# Shaping a minibinder for the DPUP domain of bat coronavirus HKU4

Let's begin with the surface we need to cover. On the DPUP domain of replicase polyprotein 1ab from bat coronavirus HKU4, leucines and aromatic side chains form a hydrophobic patch, with charged residues alongside. Our 72-residue minibinder lay across it with two helices and their connecting loop.

Target sequence: TPETAFINNVTSNGGYHSWHLVSGDLIVKDVCYKKLLHWSGQTICYADNKFYVVKNDVALPFSDLEACRAYLTS

Starting binder: MSKKEKIKKEAMDILFIIQQFTKVIKDSERILATGKKLPSFYFSRKQLKFIKKNLRKLIRKERRLMRELKSL

Predicted structure:
């Protein structure tokens, strides 16, 4: 689709980067998170009315989904 | 990348996220209305309230970016 073609054609130096929905649980240091979105090796997750960016076994908390997106794309 | 291209890319990314979450929200509400078990991919009623609030913030930002783009 056009959206898929755009995502597949957008690359940074050294790789492909796109947003996509993901599902399943992610466990970081014995805390279980619901996976929501994935971008460039990082996962936006949800737990207890907070959003998290999970990278390298670290879950960074954010107050809203936009904050997660902005962090990942900065 | 030019300022215009950066704004376009940011707006497109946000729009994609809005579209995907809108579809999942609609499907979650449909499944919840049936009373059937909700697969983990979808949102519970409590999660829907919170996710919709957050989605509204994204919609506002996408609108701001589109206005900024038109001014360029």

Nothing here was measured; structures and binding effects alike are computed predictions. Each variant was built on the running best, initially the starting binder, and every replacement was in the binder.

## F41E/Q47E

F41, in the loop, rested on target S23, and Q47, in the second helix, on target Y46. Against the target, this variant was predicted to perform on par with the running best, which we kept.

E41 only grazed the surface, while E47 kept the contact with target Y46 and formed a salt bridge with target K34. Perhaps gain and loss cancelled.

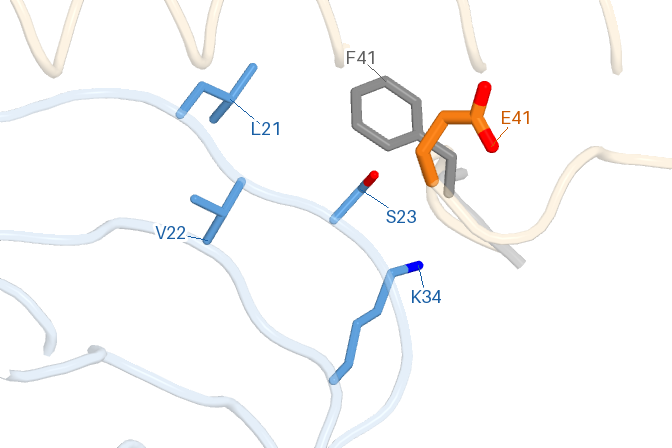
F41E near target L21, V22, S23 and K34, with the old side chain gray, the new one orange and target residues blue. Each close-up shows one of several predicted models, with close polar atoms joined by dashes; the text goes by what most predictions agree on, which may be fewer bonds.

## M12F/F16E/F50V

In the first helix, M12 had no steady partner and F16 touched target W19; in the second, F50 met target Y46, N49 and F51. The computed verdict was improved binding, making this the running best.

F12 stayed uninvolved, E16 brushed the surface, and V50 still reached target Y46 and F51. Binder Q20 gained hydrogen bonds to the backbone of target W19 and L21. Smaller side chains may have let the helices settle, though no single replacement can take the credit.

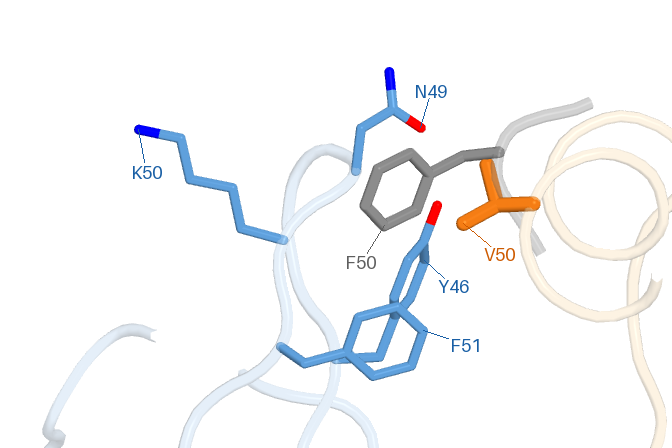
F50V beside target Y46, N49 and F51.

## I14N/F41Y

I14, in the first helix, leaned on target R69, and F41 now covered target L21, V22 and S23. With these replacements, predicted affinity decreased.

No reliable bound arrangement emerged, so contacts cannot tell us why. Both replacements added polarity where nonpolar side chains had packed, which may have mattered.

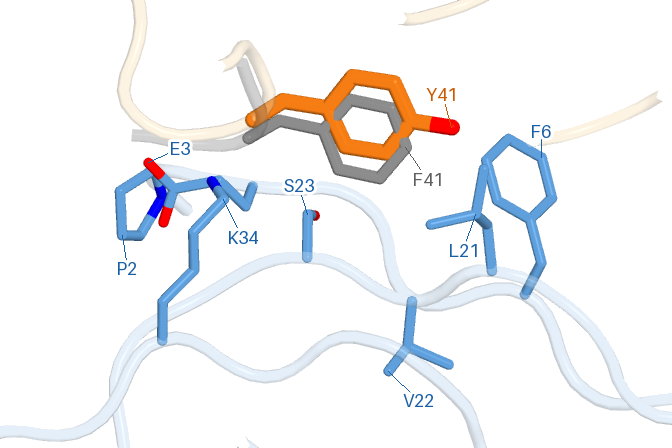
F41Y with target L21, V22, S23 and K34.

## F21V/N54R

Let's talk about F21V/N54R. F21, in the first helix, sat among target L21, L37 and L65. N54, in the second, touched target F51, D64 and L65, hydrogen bonding to that leucine's backbone. The pair badly hurt predicted binding.

The binder could not be placed with confidence. Plausibly, valine underfilled the leucine patch, or arginine was too long to preserve the hydrogen bond.

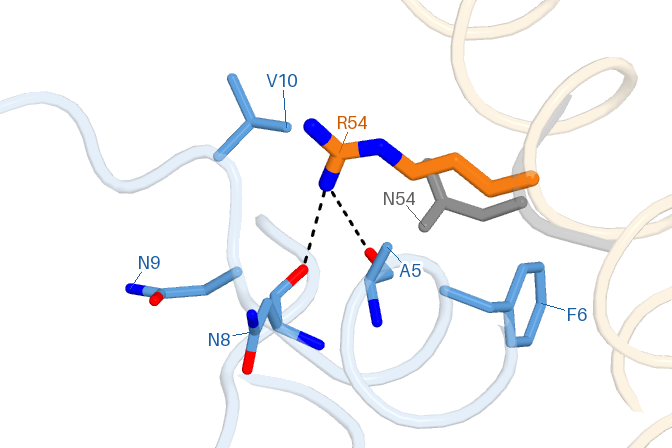
N54R near target A5, F6 and N9, with the old binder overlaid on the new pose.

## Y42W/Q47F

Y42, in the loop, touched target P2, while Q47 lay against target Y46. This variant was predicted to perform far better than the running best, and took its place.

The binder shifted. W42 spread over target L21, S23 and L36 and hydrogen bonded to the backbone of V22, while F47 met target L36 and Y46. Burying more hydrophobic surface probably helped, through either ring or both.

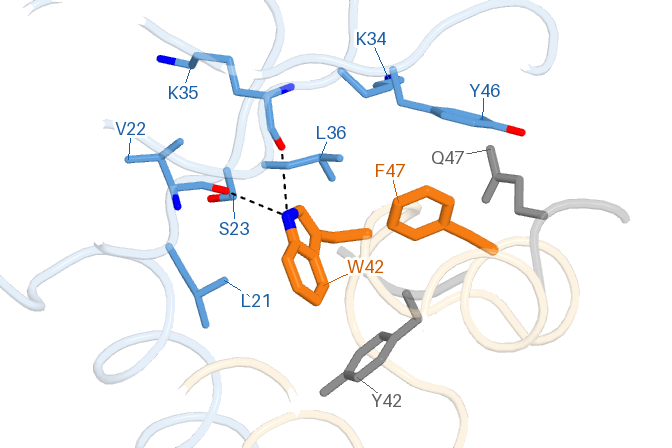
Y42W/Q47F among target L21, V22, S23, L36 and Y46.

## D13T/I14Y/K61Y

D13, in the first helix, skimmed target W19, R69 and T73, and I14 rested on R69. K61, in the second, formed a salt bridge with target E66, close to the like-charged R69. The modelled verdict was greatly reduced binding.

Yet T13 touched target W19, Y14 hydrogen bonded to target R69, and Y61 lay on target E66 and R69. The salt bridge was gone, however, as was binder E10's packing against R69. Bulky rings may suit this charged edge poorly.

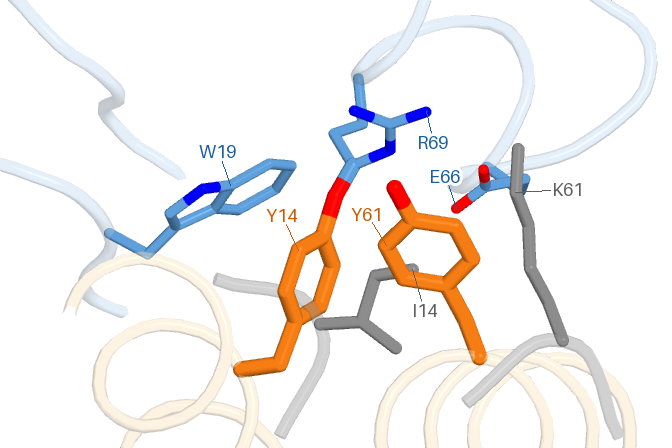
K61Y and I14Y with target W19, E66 and R69.

## F41E/F47E

F41 now contacted target K34, and F47 covered target L36 and Y46. As a result of the two replacements, expected affinity fell sharply.

In a shifted pose, E41 made a backbone hydrogen bond with target G24 but approached the negative E3. E47 touched target K34 and Y46, missing L36. These same glutamates had been tolerated earlier, perhaps because there was then no ring at 47 to lose.

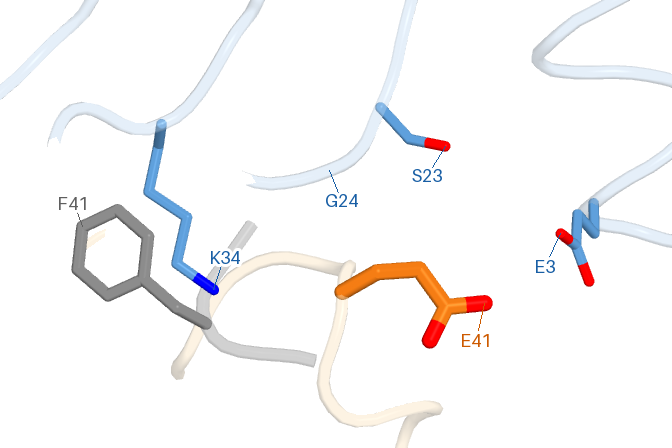
F41E near target E3, G24 and K34, with the old binder overlaid on the new pose.

## V24D/R45K/F47E

Now consider V24D/R45K/F47E. V24, in the first helix, touched target F6; R45, in the second, had no lasting contact; F47 covered target L36 and Y46. Together the replacements severely hurt modelled binding.

The binder moved, placing D24 against target L21, while K45 remained free. E47 formed a salt bridge with target K34, but binder W42 left target L21 and L36. An ion pair apparently could not repay the lost hydrophobic packing.

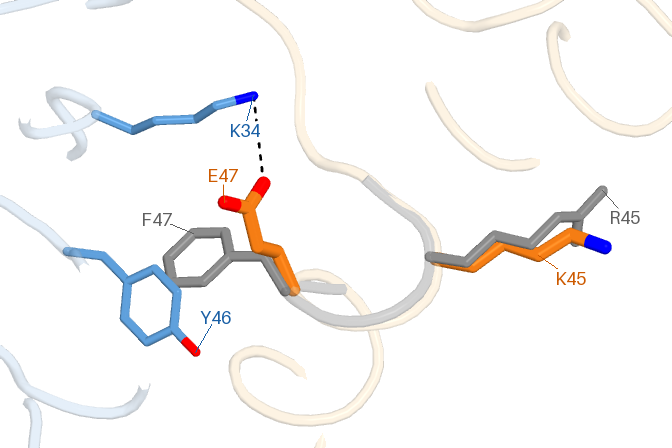
F47E and R45K with target K34 and Y46, the old binder overlaid on the new pose.

## E16Q/F41E

E16 lay on target W19 and hydrogen bonded to its backbone, while F41 touched target K34. Against the target, this variant was predicted to perform worse than the running best.

The pose changed, and Q16 kept the packing without the hydrogen bond. E41 again neared target E3, and binder F21 lost target L65. Charge repulsion and the missing bond are both candidate explanations.

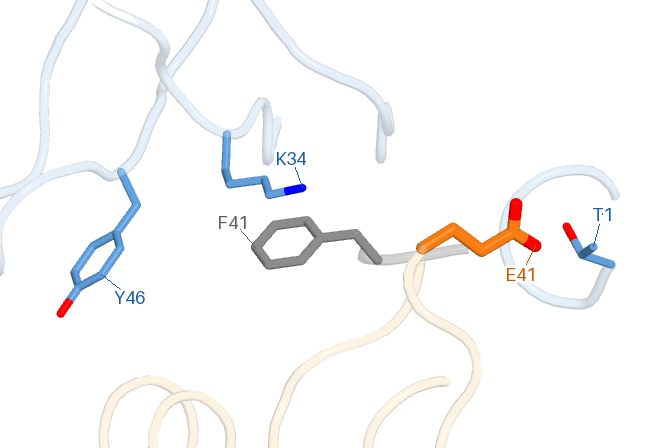
F41E with target T1, K34 and Y46.

## E16V/Q20Y/I51L

E16 held target W19, Q20 sat one turn along on target L21, and I51, in the second helix, just reached target L36. The predicted verdict was reduced binding.

V16 met target V10 and W19, and L51 had no steady partner. Y20 contacted target L21 and L37 and hydrogen bonded to the backbone of L36. But the binder shifted and its F21 lost target L21 and L37, suggesting that the tyrosine displaced a useful neighbour.

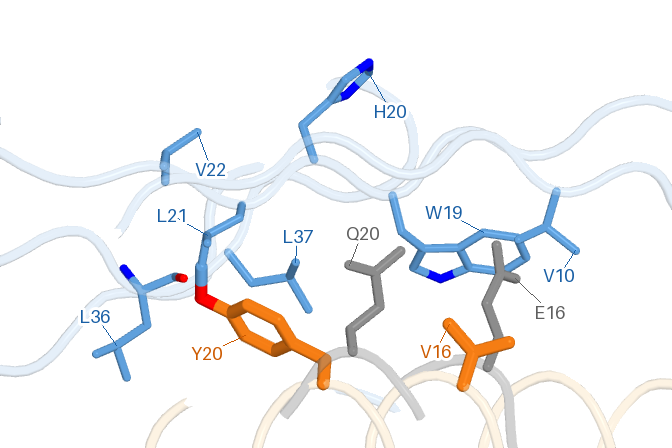
Q20Y and E16V among target V10, W19, L21, L36 and L37.

## E16R/W42T

E16 had its hydrogen bond to target W19, and W42 engaged target L21, V22, S23 and L36. With both replaced, computed affinity increased, giving us a new running best.

Neither R16 nor T42 made steady contact, so their own interactions do not explain the gain. The binder repositioned, returning F41 to target L21 and V22, and F43 to target K34. Possibly the smaller threonine left room for those rings to settle.

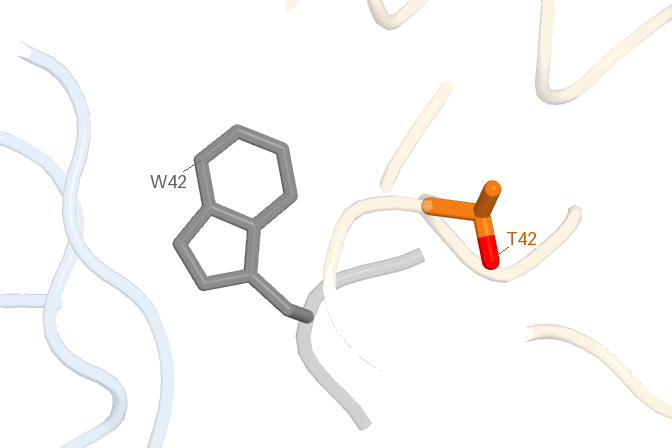
W42T, with the old binder overlaid on the new pose and no target residue near enough to draw.

## R16L/I17D/I18V

Let's turn to three neighbours in the first helix. R16 and I18 had no stable contacts, whereas I17 nestled against target W19, L37 and R69. Replacing them hurt predicted binding greatly.

No dependable pose resulted. I17D is the natural suspect, because burying a carboxylate against tryptophan and leucine is costly, but it was not tested alone.

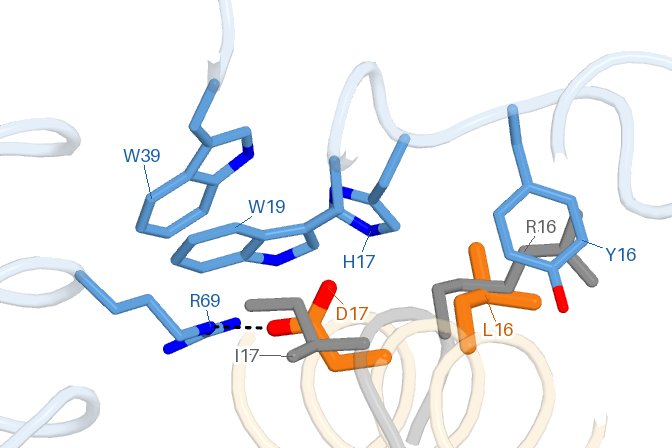
I17D and R16L with target W19, W39 and R69, the old binder overlaid on the new pose.

## F21I/F47E

F21 occupied the patch of target L21, L37 and L65, and F47 lay across target K34, L36 and Y46. This variant was expected to bind less well than the running best.

After a shift, I21 touched target L36, L37 and L65, and E47 paired with target K34. Binder I17 lost target W19 and L37. The two rings may have helped keep the helices seated.

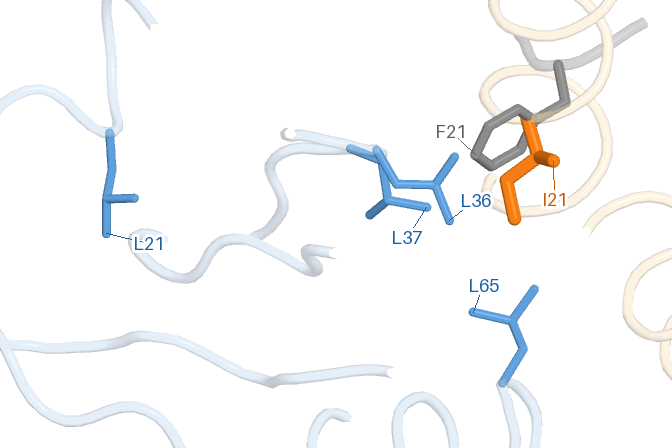
F21I among target L21, L36, L37 and L65.

## R16E/V24G/F41E

R16 had no steady partner, V24 touched target L21, and F41 covered target L21, V22 and S23. The computed verdict was weaker binding.

In the altered pose, E16 hydrogen bonded to target S18 and the backbone of W19, but G24 and E41 scarcely reached the surface. Lost packing around target L21 probably outweighed the new bonds, and glycine may also have loosened the helix.

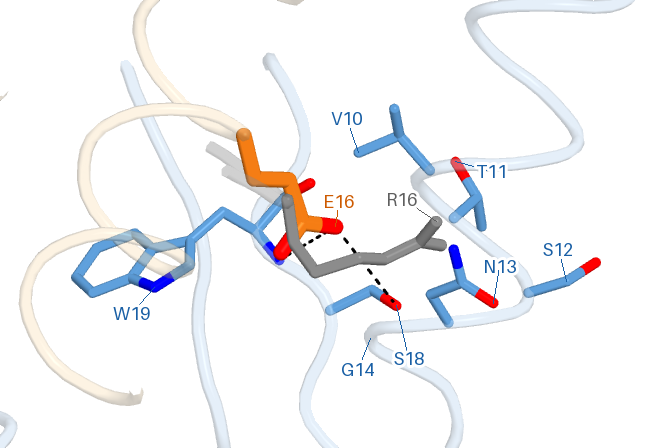
R16E beside target V10, S18 and W19.

## R16E/F21V/N54R

R16 was still free, F21 sat on its leucines, and N54 touched target F51 and hydrogen bonded to the backbone of L65. As a result of these replacements, predicted affinity dropped steeply.

The binder's placement was uncertain. F21V/N54R had fared similarly before, which points toward that pair without separating its members.

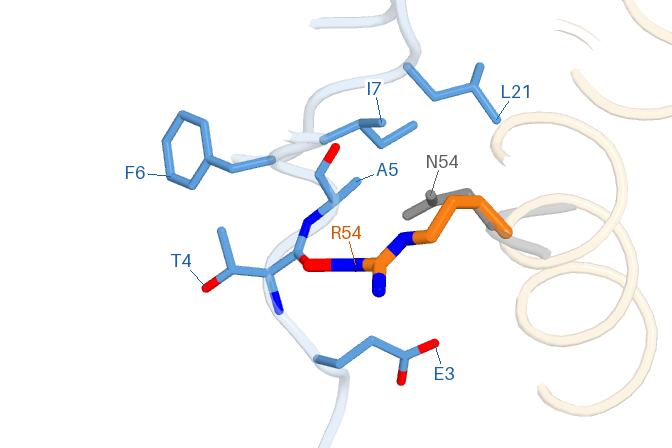
N54R near target E3, F6 and L21, with the old binder overlaid on the new pose.

## M12F/F16R/Y42T/Q47F/F50V

The overall best was the E16R/W42T variant, carrying these five differences from the start. It was predicted to bind far better than the starting binder, with a confidently modelled interface.

Final sequence: MSKKEKIKKEAFDILRIIQQFTKVIKDSERILATGKKLPSFTFSRKFLKVIKKNLRKLIRKERRLMRELKSL

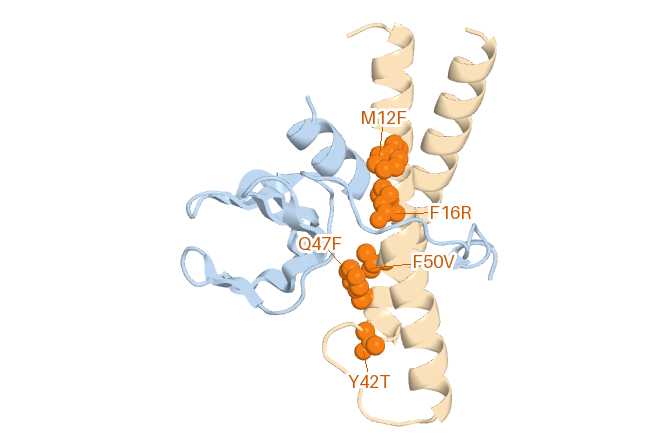
The final complex, with the target pale blue, the binder pale orange and side chains differing from the start as orange spheres.

So what does this target want? Replacements always came in groups, so individual preferences remain inferences. The predictions favor a hydrophobic centre: binder I17 against target W19 and L37, F21 on the target's leucines, and V24 and F41 around target L21. On the second helix, they favor a ring at 47 over target L36 and Y46, while valine suffices at 50.

Around that centre, they favor neutral amides at binder 20 and 54 to hydrogen bond with the target's backbone, isoleucine at 14 against target R69, and complementary charges, with binder E10, K57 and K61 facing target R69, D64 and E66 respectively. Binder positions 12, 16 and 42 need not touch at all. The predictions argue against shrinking F21 while lengthening N54, crowding the charged edge with tyrosines, and trading the hydrophobic side chains at 17, 24, 41 or 47 for acids, even when a salt bridge is on offer.